# A minibinder against the DNA mimic protein DMP19

The starting design is a 65-residue minibinder that meets its target, a bacterial DNA mimic protein DMP19 C-terminal domain-containing protein, mainly through loops. All structures and binding outcomes here come from computation, not experiment.

Target: MADGERPGKRYWSVVKPIWGAISICDGPDEFLQQFRLVPPATGHLFAAHWCQSEVRNGGLRQFFSNSTGVLAPEALVGFRAIGLAEWYDVLAEAMRFFGNPYPRNQSIRRRLLADYDRLQEKAEYPFSTLDDRFDAWLHSEPDRWERVADGFADGQQS

Starting design: RYRYRVFRVDGDTVTELPDYPLPFYVDPDVPTELYESPDGTKYKLTIVKQPDGTVKVYLEELNPQ

Computed backbone of the complex, before any changes:
């Protein structure tokens, strides 16, 4: 089977060349400075890729708690640009937990999550229903994210 | 949904990495013997599900320089 036909390979070929050019681990100013330098379609895929990877692994809580949460606003724009309306709605709702403006500072996001844990005696954290919506979209078709992302990447070449 | 905790293994030393964004999905139900990060670094990946609903991910770098 040709490697170019695997779901996700086309969008990854767009993101991989700039993977080392954008740091999510060195704070918001470094991220924003570097993110602005890549082509818009590449930026959309980069941010969407990181967000979906984190949410698939440990849910929205993991995404926001890790340094990756610095790019939530860019993932939101990326989901819209790629045509991921359900994921856009999920992320937008989840981001409201953190207030307006959205805190790009990781320590602030972690403090807000810890404050919530301290005030809540029940097991349910604030993103459980939103994680379920994310997963329902993802699992409705095989390789759905990969196929949609590849389609977006392909459309940018024409 | 699982809570992931990531650890680096350096010989006998195991260190938790409290901020290790996972660049690709790690299936908690399938042990992965080889994991390649986007920068090309290869890892032996060991996945251990815990009774409390957490998943521990142990990363041991292969062919360190």

The binder's Pro18 to Val26 loop lies across a largely helical surface, making backbone hydrogen bonds to the target's His49, Ser53, Glu54, Asn57 and Arg110. Outside this loop, binder Arg1 forms a salt bridge with target Asp135, Tyr4 rests on target Asn57 and Gly58, and Pro38 lies against target Trp12 and Trp19.

## Step 1: F24W

With F24W, the modelled interaction gets stronger. Like phenylalanine, Trp24 sits against target Trp12 and His49 and bonds through its backbone to Ser53 and Asn57. The larger ring may cover this aromatic patch more fully, and binder Pro21 also gains contact with target Thr68. This becomes the current lead.

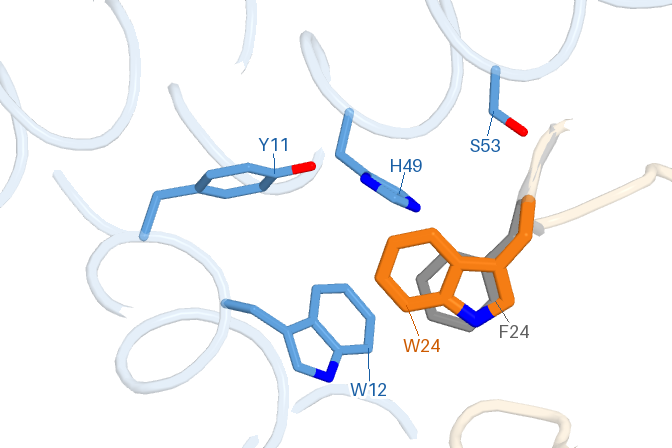
F24W beside target Trp12 and His49, with the old side chain gray, the new one orange and target residues blue. Only one of the repeated predictions is pictured each time, with dashes for its possible hydrogen bonds; the text follows the consensus of the predictions, so the two can differ.

## Step 2: D19S, L22I, V26E

D19S, L22I and V26E together give a far poorer predicted binder, with no reliable placement on the target. In the lead, Asp19 hydrogen-bonds to target Ser67 and Gln106, while Leu22 and Val26 both engage target Asn57. The loss cannot be assigned to one edit, and none is kept.

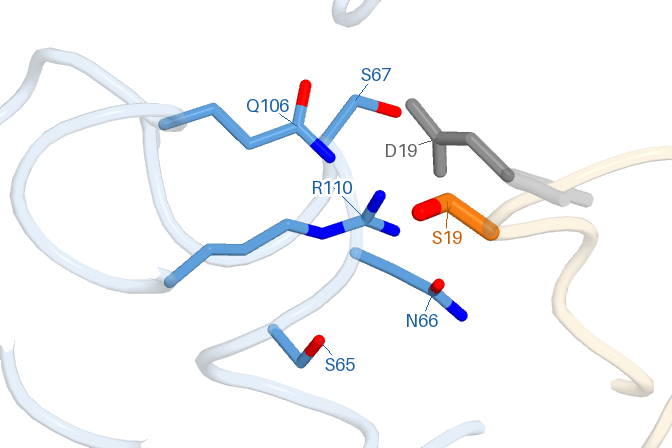
D19S laid onto the earlier pose, near target Asn66, Ser67 and Gln106.

## Step 3: L22Y

L22Y is predicted to bind far worse and is dropped. Leu22 lies against target Asn57, with its backbone bonded to Ser53 and Glu54. The variant has no dependable pose, perhaps because a long, polar-tipped ring fits poorly there.

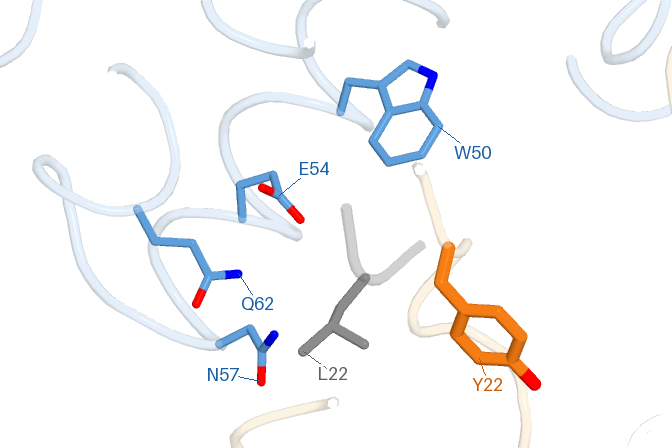
L22Y near target Trp50, Glu54 and Asn57.

## Step 4: L22I

The modelled interaction gets much weaker with L22I, and its pose is uncertain. Isoleucine matches leucine in size but branches nearer the backbone, which may disturb the bonds to target Ser53 and Glu54. Leu22 stays.

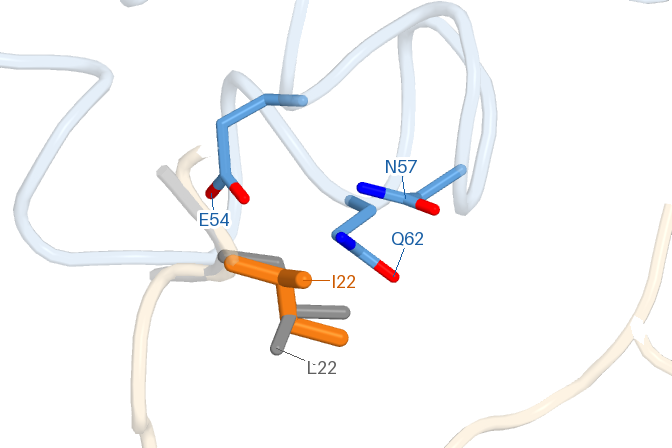
L22I near target Glu54, Asn57 and Gln62.

## Step 5: R1Y, Y4W, L22Y

The R1Y, Y4W and L22Y variant is expected to be a much weaker binder, lacks a trustworthy pose and is set aside. Tyrosine cannot reproduce Arg1's salt bridges to target Asp131 and Asp135, and tryptophan adds bulk where Tyr4 meets target Gly58. L22Y alone causes a large loss, however, so the other edits cannot be judged.

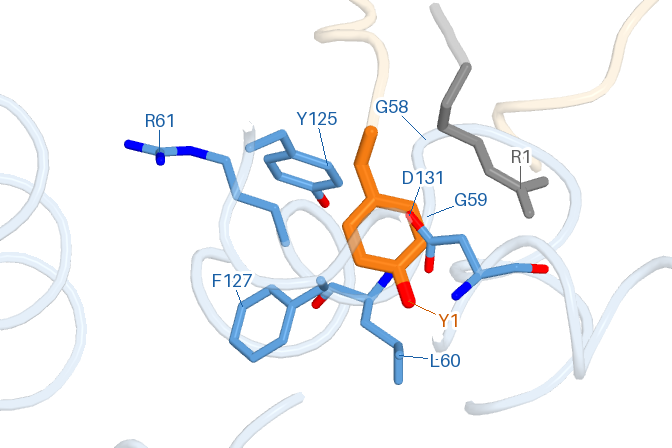
R1Y laid onto the earlier pose, near target Gly58, Gly59 and Asp131.

## Step 6: S37N, G53D, K56E

Combining S37N, G53D and K56E yields a better predicted binder. These strand positions make no lasting target contact before or after. Binder Asp19 picks up a further hydrogen bond to target Ser67, but the contacts do not reveal which edit helps. All three enter the current lead.

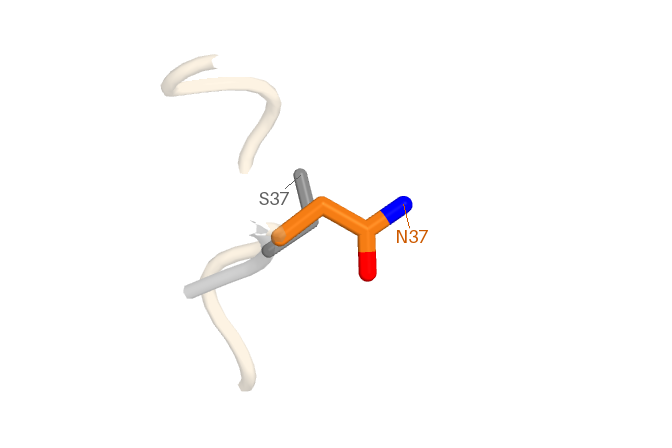
S37N, with no target residue close enough to draw.

## Step 7: D19N, L22V

With D19N and L22V, the design is predicted to bind far worse and cannot be placed with confidence. Asparagine removes the charge beside target Ser67 and Gln106, while valine shortens the side chain against target Asn57 and branches like isoleucine. Either could matter, and both are discarded.

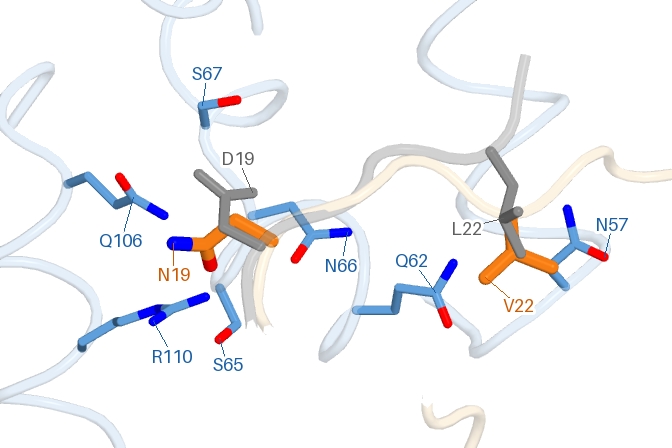
D19N and L22V laid onto the earlier pose, near target Asn57, Ser67 and Gln106.

## Step 8: V30K, I47V

V30K and I47V make the modelled interaction stronger and are carried forward. Neither loop position 30 nor strand position 47 consistently touches the target in either design, so contacts leave the gain unexplained.

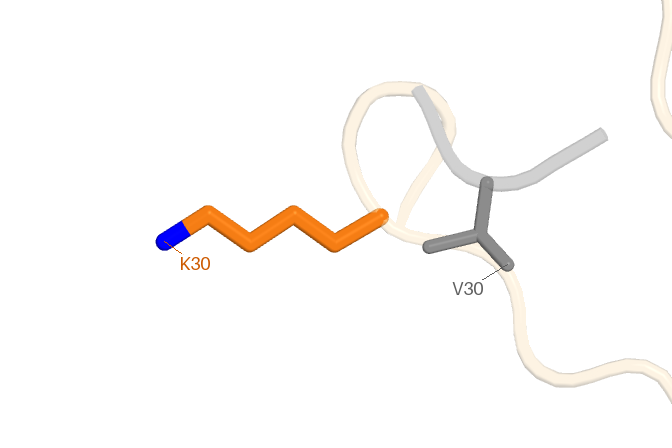
V30K, with no target residue near enough to show.

## Step 9: D19S

D19S alone is expected to be a weaker binder. Ser19 hydrogen-bonds to target Arg110 but gives up aspartate's contacts with Asn66, Ser67 and Gln106. Binder Tyr20 gains a backbone bond to target Asn66, while Pro18 loses its own to Arg110. Aspartate apparently anchors this end of the loop better, and it remains.

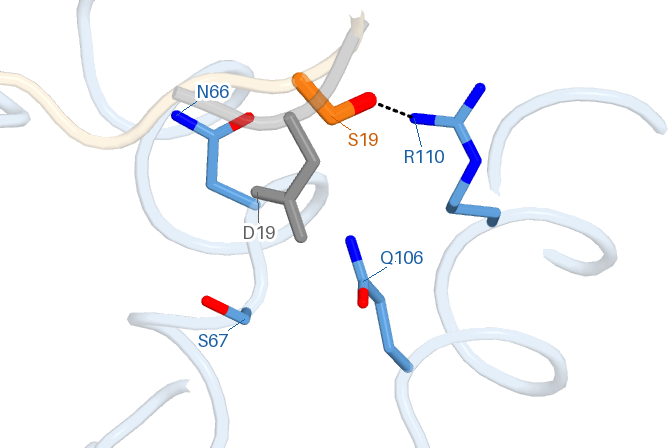
D19S among target Asn66, Ser67, Gln106 and Arg110.

## Step 10: P38D

P38D gives a poorer predicted binder. Proline lies against target Trp12 and Trp19, whereas aspartate only grazes Trp19. A carboxylate probably suits these rings less well, so the lead is unchanged.

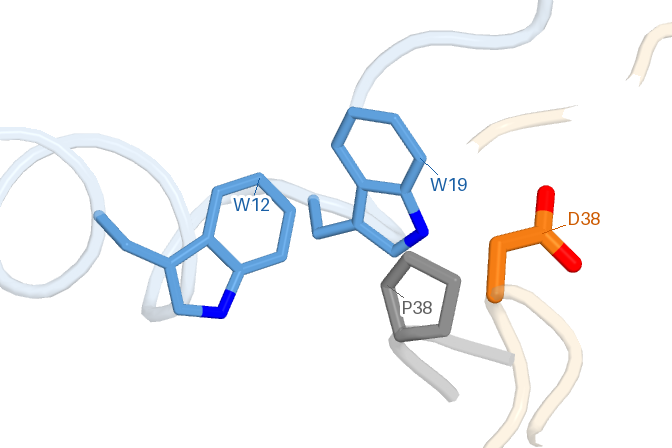
P38D beside target Trp12 and Trp19.

## Step 11: P21M

After P21M, the modelled interaction is much weaker. Methionine keeps proline's contacts with target Ile24, Trp50 and Asn66 and also reaches Glu54, Ser67 and Thr68. Binder Asp19 gains a salt bridge to target Arg110 but loses its bond to the Ser67 backbone. Binder Pro18 loses its bond to Arg110, and Tyr4 leaves target Gly58. Proline's rigidity may hold the loop in position, and it is retained.

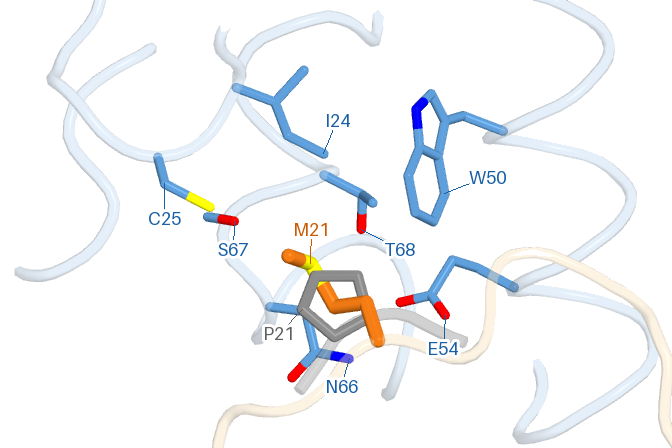
P21M near target Ile24, Trp50 and Asn66.

## Step 12: L22F

L22F is predicted to bind worse and is not adopted. Phe22 preserves the backbone bonds to target Ser53 and Glu54 and the contact with Asn57, but binder Tyr25 no longer rests on Asn57. Together with the tyrosine and isoleucine results, this suggests a site sensitive to both bulk and branching.

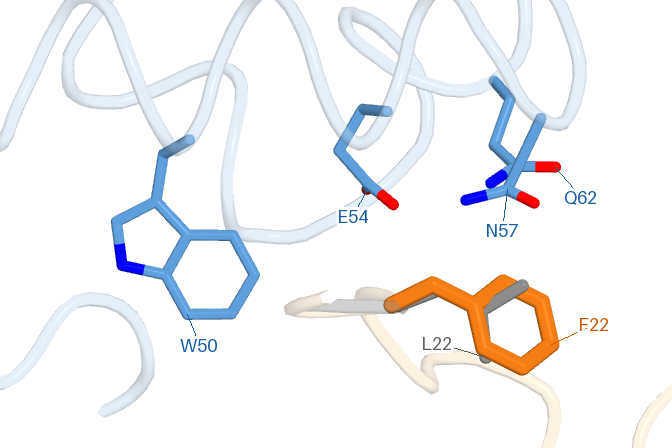
L22F near target Trp50, Glu54 and Asn57.

## Step 13: Y2R, D19N, L22V

Y2R, D19N and L22V produce a far poorer predicted binder with no reliable pose. Tyr2 only brushes target Asn57 and Gly58 in the lead. The other two edits already cause a large loss in step 7, and arginine does not rescue them. The lead stands.

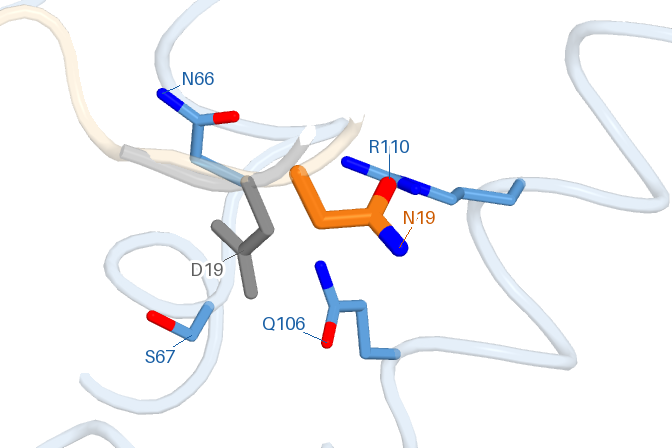
D19N laid onto the earlier pose, near target Asn66, Ser67 and Gln106.

## Step 14: P38F

The modelled interaction gets weaker with P38F, although phenylalanine keeps the contacts with target Trp12 and Trp19 and adds His49. The contacts do not explain this. Since aspartate also loses ground, proline's compact ring or backbone constraint may matter. Pro38 stays.

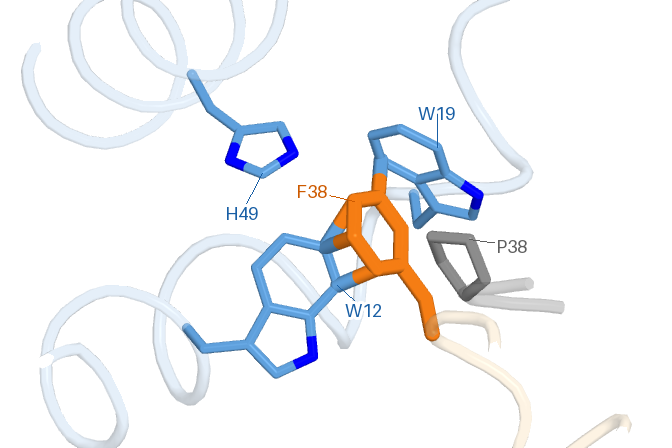
P38F beside target Trp12, Trp19 and His49.

## Step 15: D19E, P21A, Y25H

With D19E, P21A and Y25H, the design is expected to be a much weaker binder. Glu19 trades aspartate's contacts for a salt bridge to target Arg110, and Ala21 touches only target Trp50. His25 stays against target Arg56 and gains hydrogen bonds to Ser53 and Asn57. Meanwhile, binder Pro18 and Leu22 lose backbone bonds to target Arg110 and Glu54 respectively, and Tyr4 leaves target Gly58. The loop seems to shift, though no single edit can be blamed, and none is kept.

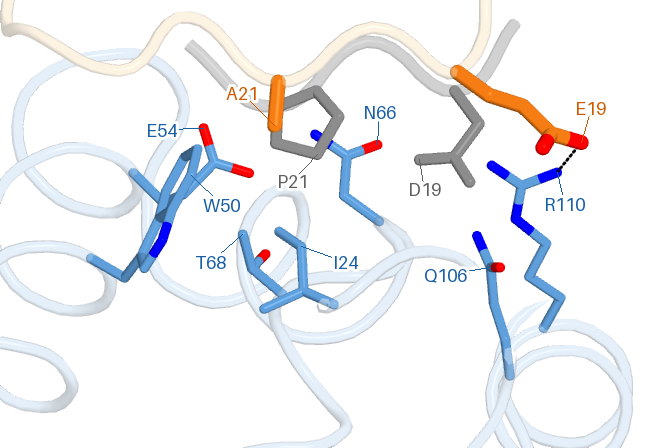
P21A and D19E near target Ile24, Trp50, Gln106 and Arg110.

## Step 16: Y4I, P21E

The pair Y4I and P21E is predicted to bind far worse, with an uncertain pose. Isoleucine removes the ring lying on target Asn57 and Gly58, and glutamate replaces a rigid contact on target Ile24 and Trp50 with a flexible charge. Their effects cannot be separated, and both are dropped.

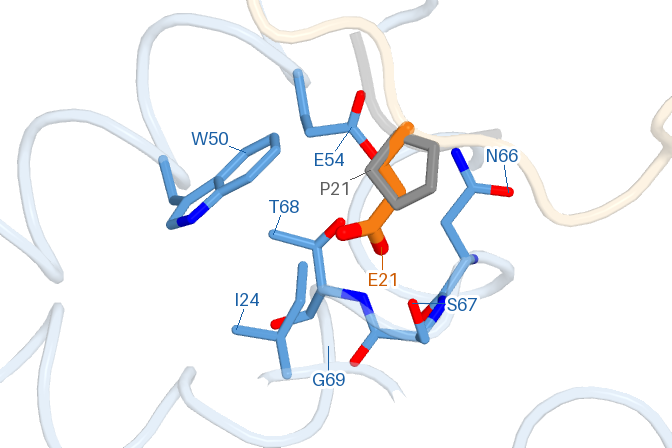
P21E laid onto the earlier pose, near target Ile24, Trp50 and Glu54.

## The final design

The best design is the lead from step 8, carrying F24W, V30K, S37N, I47V, G53D and K56E. It is predicted to bind far better than the start, with a confidently modelled interface.

Final design: RYRYRVFRVDGDTVTELPDYPLPWYVDPDKPTELYENPDGTKYKLTVVKQPDDTVEVYLEELNPQ

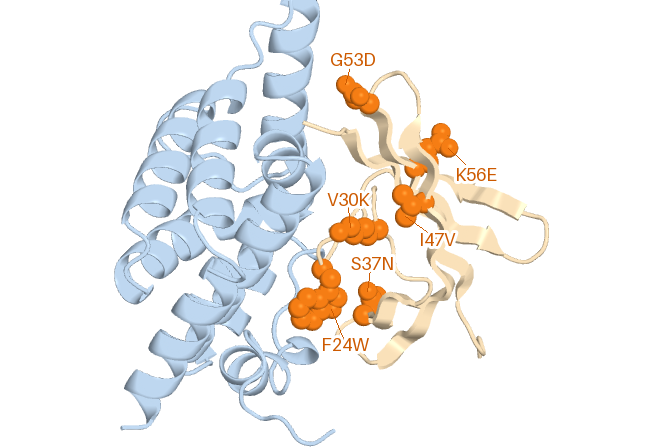
The final complex, with the target pale blue, the binder pale orange and changed side chains as orange spheres.

## What this target wants

The predictions favor a binder loop whose backbone, from positions 22 to 26, bonds to target His49, Ser53, Glu54 and Asn57. They prefer tryptophan at 24 against target Trp12 and His49, leucine at 22 beside Asn57, and aspartate at 19 for Ser67 and Gln106. Compact, rigid prolines suit position 21, against target Ile24 and Trp50, and position 38, against Trp12 and Trp19.

Binder Arg1, Tyr4, Pro18, Pro23, Tyr25 and Val26 also carry the interface, though none is tested alone. Positions away from the target offer predicted gains whose cause is unclear.

The predictions argue against aromatic or beta-branched residues at 22, replacing Asp19, or giving up Pro21 or Pro38. Extra contacts from a larger side chain are no assurance of better predicted binding, especially when the loop's existing hydrogen bonds are lost.